# A nanobody interface with UlaG from *Methanococcus maripaludis*

## The starting complex

The starting design was a 122-residue nanobody (VHH) that sat, mainly through CDR1 and CDR2, against a patch of loops and helices on its target, the L-ascorbate metabolism protein UlaG (beta-lactamase superfamily) of *Methanococcus maripaludis*. All structures and effects on binding were computed from a model's assessment of the interface, not measured.

Target sequence: MKIQLVRHATILLTIEDKIILVDPMLSPKGEMSPVLGVKNQNNNPLSELPFEINLDKIDAVLLTHTHRDHFDDFAVKLLPKNTLIICQPEDLNKLTDLGFKNVNPVQNRGKFLGFEFIKTPAKHGTGEIGEKMAPVSGFVIMPSCKKSIYISGDTIWFEELKNVLNEHKPDISVVFSGAAKFSEGDPITMTKEDIYKFCSFLNDGNVIFTHMDSWNHCNLSRNELKEFLEENNLSNRVYVPDNGEIIIL

Starting nanobody: EVQLVESGGGVVQPGRSLRLSCAASGFLLGLEVMHWVRQAPGKGLEWIGNILLLGNLDYNPSLKSLVTISRDDSTNTLYLQMNSLRAEDTAIYYCARSKSGGTTDPEYFDYWGKGTLVTVSS

The two are predicted to dock like this:
Amino acid sequence: MKIQLVRHATILLTIEDKIILVDPMLSPKGEMSPVLGVKNQNNNPLSELPFEINLDKIDAVLLTHTHRDHFDDFAVKLLPKNTLIICQPEDLNKLTDLGFKNVNPVQNRGKFLGFEFIKTPAKHGTGEIGEKMAPVSGFVIMPSCKKSIYISGDTIWFEELKNVLNEHKPDISVVFSGAAKFSEGDPITMTKEDIYKFCSFLNDGNVIFTHMDSWNHCNLSRNELKEFLEENNLSNRVYVPDNGEIIIL
Amino acid sequence: EVQLVESGGGVVQPGRSLRLSCAASGFLLGLEVMHWVRQAPGKGLEWIGNILLLGNLDYNPSLKSLVTISRDDSTNTLYLQMNSLRAEDTAIYYCARSKSGGTTDPEYFDYWGKGTLVTVSS
């Protein structure tokens, strides 16, 4: 299984001979205005795409949700309209209204490309901010004879996530981090503390952390996370990839 | 105190364009899910579209080609640009706030402006 970080939460998965593009944010650097009221006021995304993705070769797109840092106007313009899109049920109407013709919501589980896709709960922050950021989802992808992979979506550590990990015991987890935050409220994606809890609870398999250094509201950098993981003896099964980096597991 | 004040309404000729404003106070628009809704005489509420915290825009499919929503966070103001206005676009136009990113049903919006009347007169 090949996992390539493109940028932020945009990932290329190669499973057998199938290529899945997760959460495509395809805008050039600086194309989108910053989240206001936070310290960094540079335009988003904060970095260029590391390479040009051949969108005609993508077997499916997996969308955890449709916020601009996970699905932007460039993705809408550039993706072929017949692309197989796997998404949460709440995104169906938006995607079909945008002209996509092969939109496949997953209520609980579905089968695509010969793989099982299982929708998992995600909590995109606490309190009122969390309610305003909903709905968001994670996914478990289960090939019939291969390692399972969990894509967290935009979530904090919360009680129901324990149930996801106990039920599925994923061999590989891609966890969206960055400790993203608005000017008010608590973080809306995993913090260092959440990551410690995640790795302590799921103490087997490999974990890949993404969703960092690419949007201005993300307060946890890759370098800070690497330091934290080393200080806490968590670095031996954990990956914090750079943009364009390929991880083979 | 939360306030939403719409402005920019009035009488306009068919085929013309009009830009409505919604000035917000007591909260930051960039931290809320904001909507435009209209009510034609003798009709129910019709959802026009919304803007989410990260700036994502969603529109009523029947109105999508006629309207554009934008937000200026520096002035805390929401906008509705309407083009090629028709007599059936005569309505009171409201801005409103919701608690959730997933609802477009106006019955679940918690704060409303007083509205601004747009009359398209032929």

Residues are numbered sequentially along each chain, without an antibody numbering scheme. In CDR1, L31 lay against target F182 and E184 and hydrogen-bonded through its backbone to target K132. That lysine also formed a salt bridge with binder E32 and rested against binder V33. In CDR2, L53 contacted target K132, M133 and F182, while binder L54 and N56 engaged the target loop carrying H67 and R68. Binder D58 paired with target K94, and framework residues P61 and D73 touched target D97 and L36, respectively.

Each subsequent design made one swap in the best design so far, the incumbent, and was compared with it.

## CDR1 and CDR2 around target F182

The first design, L53→F in CDR2, ranked far worse than the start. Leucine had occupied a largely nonpolar site formed by target M133, F182 and K132. With phenylalanine, the nanobody could not be placed reliably, so there were no new contacts to interpret. Since both side chains are hydrophobic, the likely difficulty was the size and flat shape of the ring.

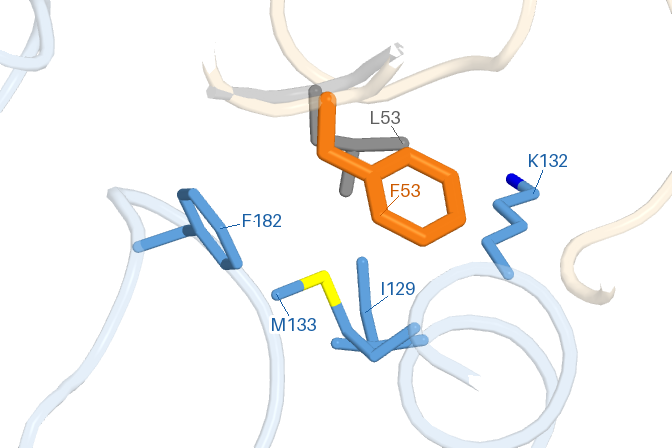
L53→F laid onto the earlier design's pose, with the old side chain in gray, the new one in orange and target I129, K132, M133 and F182 in blue. Here and below, any dashes link polar atoms that lie close in one sampled model; some don't hold up in repeat predictions, and the text doesn't count them.

With L31→E in CDR1, predicted binding was greatly reduced. The leucine had leaned on target F182 and E184, whereas the variant had no dependable binding mode. Glutamate plausibly removed nonpolar cover from the phenylalanine while bringing a negative charge close to another.

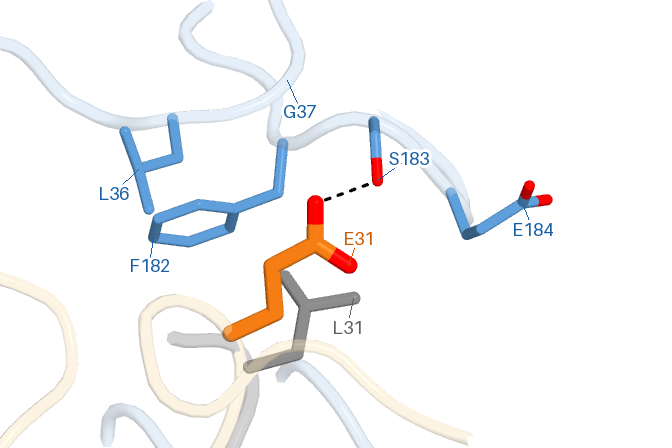
L31→E beside target L36, G37, F182, S183 and E184.

The swap L28→K, also in CDR1, improved predicted binding and was carried forward. Leucine had only grazed target S183, and lysine lightly brushed both S183 and E184. Elsewhere, binder G102 gained a backbone-to-backbone hydrogen bond with target A134. A positive charge probably suited this acidic edge of the interface better than a hydrophobic group, although the direct contacts were too slight to establish that.

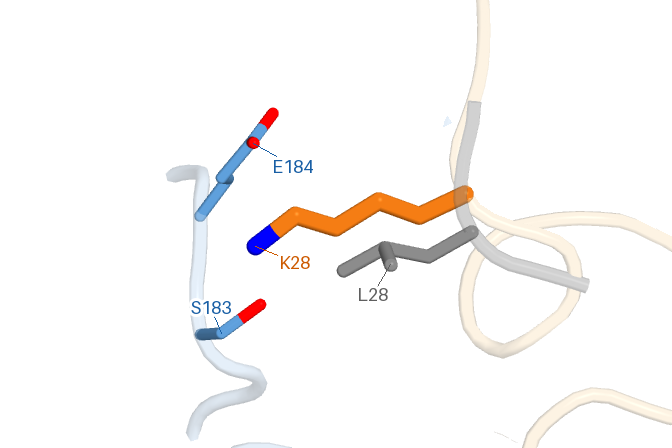
L28→K beside target S183 and E184.

A design adding L54→Y in CDR2 was predicted to bind much more weakly than the new incumbent. There, leucine lay among target H67, M133, F182 and H217, with its backbone hydrogen-bonded to target R68. The tyrosine variant gave no trustworthy complex, suggesting that a long aromatic side chain was hard to accommodate.

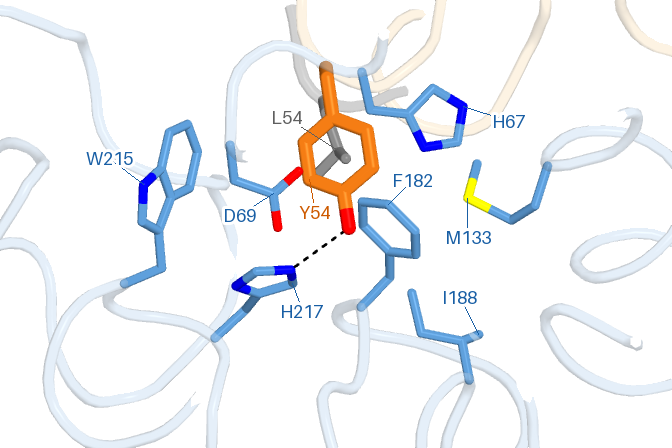
L54→Y among target H67, D69, M133, F182, I188, W215 and H217.

L53→F was then tried in the K28 background and again ranked far worse. Leucine's contacts with target K132, M133 and F182 gave way to an uncertain placement of the whole nanobody. The gain in CDR1 had evidently not made this CDR2 position more tolerant.

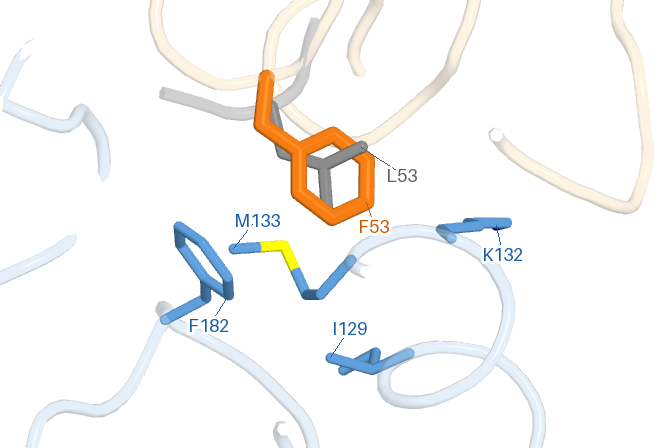
L53→F with target I129, K132, M133 and F182.

The design carrying L54→D was predicted to bind more tightly and became the incumbent. Aspartate kept the backbone hydrogen bond to target R68 and still touched M133 and F182, but no longer reached H67 or H217. Nearby, binder L52 gained contact with target H67 and binder L53 with target I129, while binder N56 lost its hydrogen bond to the backbone of target T66.

The aspartate's own contacts did not explain the gain, particularly as it sat close to the like charge of target D69. One possibility is that a smaller side chain let the neighbouring leucines settle more closely onto the target.

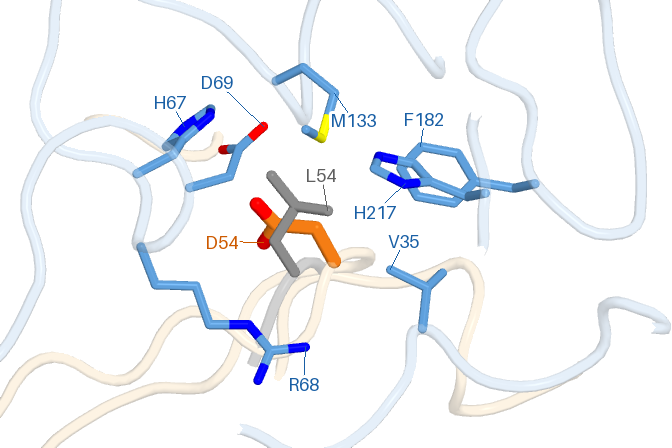
L54→D among target V35, H67, R68, D69, M133, F182 and H217.

## The target helix bearing K132

In CDR1, E32→D reduced predicted binding. Both acids formed a salt bridge with target K132, but the variant lost the backbone hydrogen bond between binder G102 and target A134. Aspartate is one methylene shorter, so maintaining the bridge may have required a small, unfavorable shift of the nanobody.

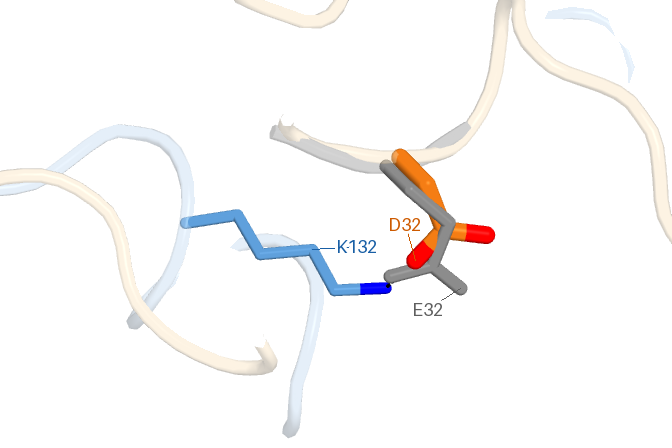
E32→D opposite target K132.

The CDR2 swap L53→W ranked far below the incumbent. Leucine by now contacted target I129 as well as K132, M133 and F182, and with tryptophan no convincing arrangement was found. This agreed with the phenylalanine designs in suggesting a site ill suited to bulky rings.

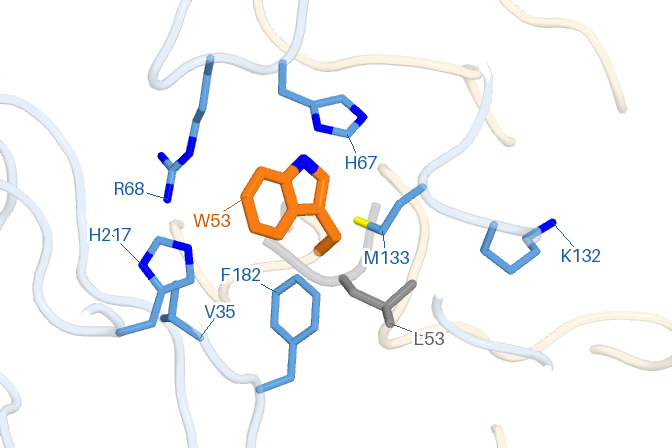
L53→W with target V35, H67, R68, K132, M133, F182 and H217.

In CDR3, S100→K ranked better and joined K28 and D54 in the incumbent. Serine had made only glancing contact with target E131, K132 and A134, and lysine remained at the fringe of E131 and K132. Attraction to target E131 may have helped, but no salt bridge appeared, and the contacts left the improvement unexplained. The hydrogen bond from binder G102 to target A134 was lost here too, so its loss did not necessarily mean a worse design.

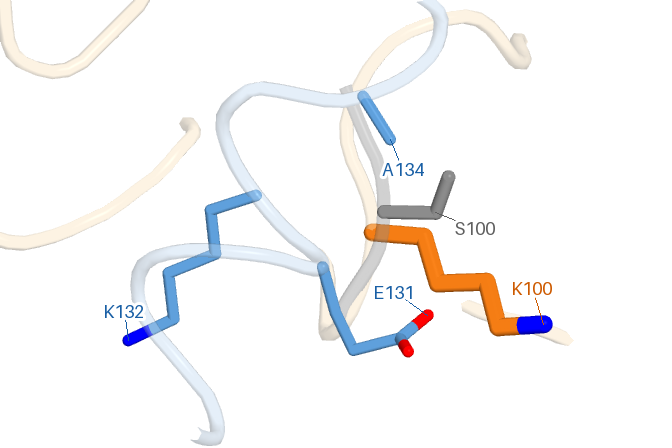
S100→K near target E131, K132 and A134.

When L53→F was introduced into this incumbent, predicted binding fell sharply once more. The leucine's fit against target I129, K132, M133 and F182 was replaced by no well-defined complex. The same result in three backgrounds pointed to a constraint of the site itself.

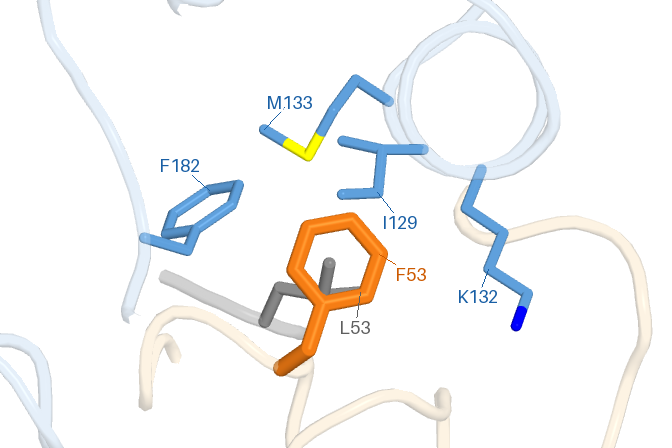
L53→F beside target I129, K132, M133 and F182.

The design with G101→H in CDR3 was predicted to bind more weakly. Glycine had formed a backbone-to-backbone hydrogen bond with target E131, whereas histidine lay against target K132 and bonded to the backbone of A134. Glycine can adopt conformations that are costly for other residues, and that freedom may have allowed the two main chains to meet.

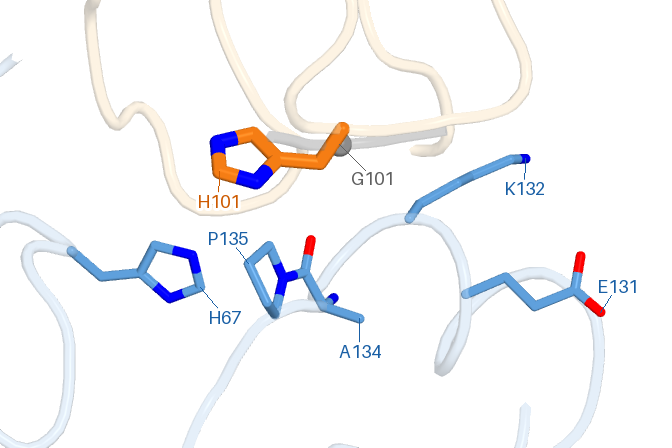
G101→H with target H67, E131, K132, A134 and P135.

## CDR2 between the target's H67 loop and M133

The swap D54→Y greatly reduced predicted binding. This time tyrosine could be placed, and it made extensive contact with target V35, H67, D69, M133, F182, W215 and H217, including a hydrogen bond to H217. Binder L31 regained contact with target F182, and binder N56 its bond to the backbone of target T66.

However, the backbone hydrogen bonds from binder position 54 to target R68 and from binder L31 to target K132 disappeared, and binder L53 lost contact with target I129 and K132. The ring appeared to win its own contacts at the expense of the nanobody's hold on the helix.

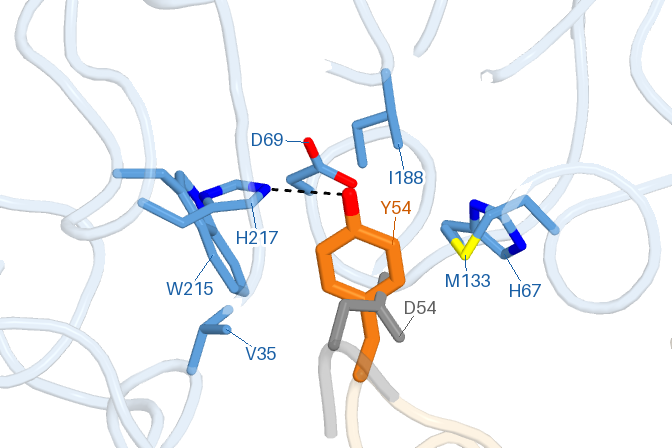
D54→Y among target V35, H67, D69, M133, I188, W215 and H217.

At the same position, D54→H also ranked far worse. Histidine retained the backbone bond to target R68, touched V35, D69, M133, W215 and H217, and hydrogen-bonded to D69 and H217, though it lost contact with F182. These mostly favorable-looking changes, which also removed the pairing of like charges, did not account for so large a drop. Together with the tyrosine designs, the result suggested that rings suited this position poorly.

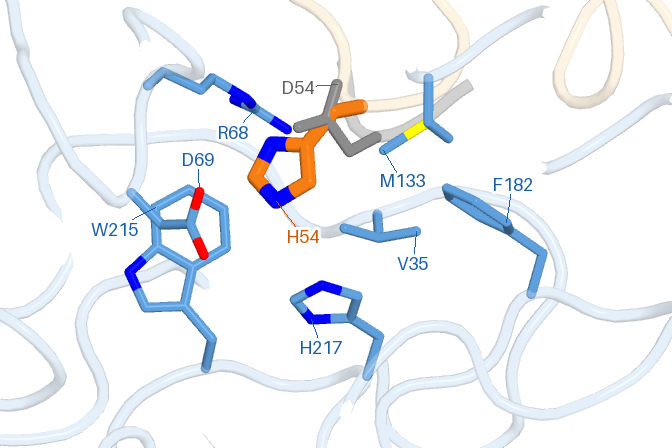
D54→H among target V35, R68, D69, M133, F182, W215 and H217.

Further along CDR2, N56→D gave weaker predicted binding. Like asparagine, aspartate rested on target H67 and R68 and bonded to the R68 backbone, and it added a salt bridge with target K94. The contacts alone did not explain the decline. Binder D58 already paired with that lysine, and another acid between binder D54 and D58 may have cost more in repulsion and desolvation than the bridge returned.

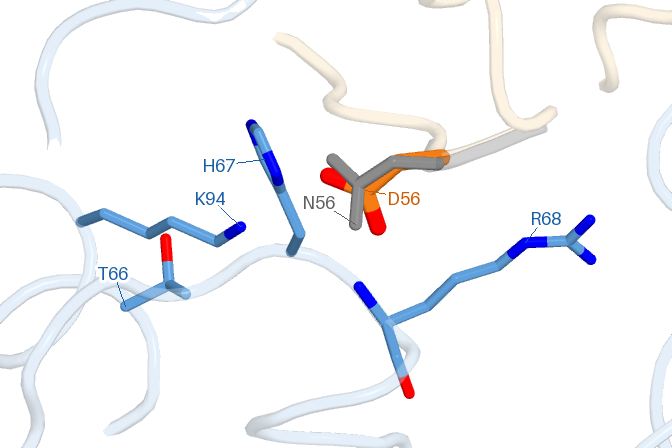
N56→D beside target T66, H67, R68 and K94.

With L53→D, the design was predicted to bind far more weakly. Leucine's contacts with target I129, K132, M133 and F182 had no counterpart, because the variant could not be positioned with any certainty. Despite the nearby lysine, a short, charged side chain was probably a poor match for this hydrophobic surface. The same substitution had helped just one residue away.

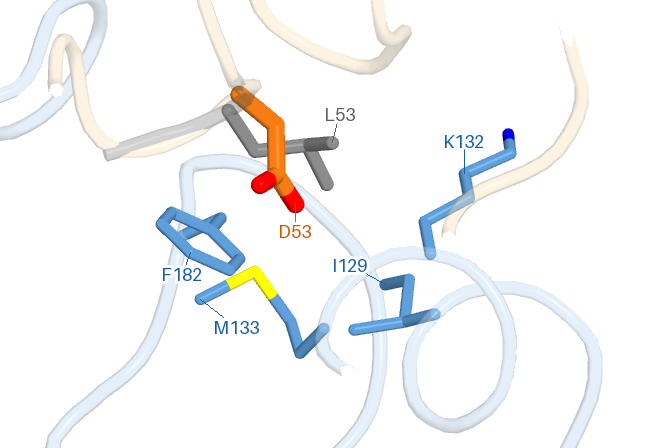
L53→D laid onto the earlier design's pose, with target I129, K132, M133 and F182.

## The interface as a whole

The best design combined L28→K + L54→D + S100→K. It ranked far better than the start, and its interface was predicted with confidence.

Final nanobody: EVQLVESGGGVVQPGRSLRLSCAASGFKLGLEVMHWVRQAPGKGLEWIGNILLDGNLDYNPSLKSLVTISRDDSTNTLYLQMNSLRAEDTAIYYCARSKKGGTTDPEYFDYWGKGTLVTVSS

In this complex, binder K28 formed a salt bridge with target E184, supporting the electrostatic reading of that swap. The framework also contributed, with binder K64 paired with target D73, binder P61 against target D97, and binder R71 and D73 against target L36.

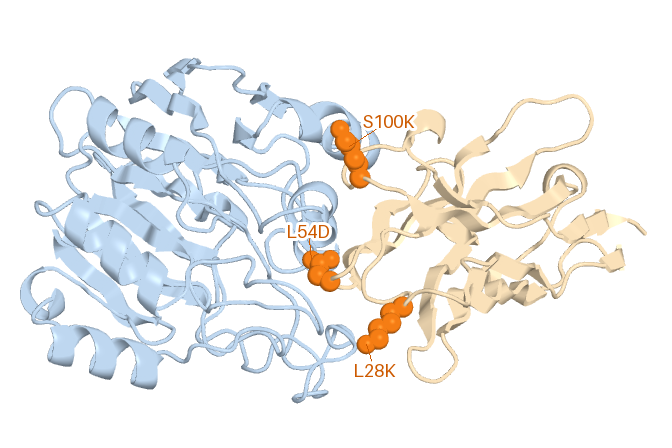
The whole final complex, with the target in pale blue, the binder in pale orange and the side chains changed by L28→K + L54→D + S100→K as orange spheres.

The predictions favored a binder that held target K132, M133 and F182 with aliphatic side chains while hydrogen-bonding to the loop around target R68. On the binder, leucine at 53 was the clearest preference, and leucine at 31 was strongly preferred to glutamate. Position 54 did best with a compact residue, aspartate ranking above leucine. Around this core, the favored residues were glutamate at 32 to reach target K132, neutral asparagine at 56, glycine at 101, and lysines at 28 and 100 near target E184 and E131, respectively.

The predictions disfavored rings at binder positions 53, 54 and 101, acids at 31, 53 and 56, and a shorter acid at 32. Extra contacts or an extra salt bridge did not by themselves make a better design against this target.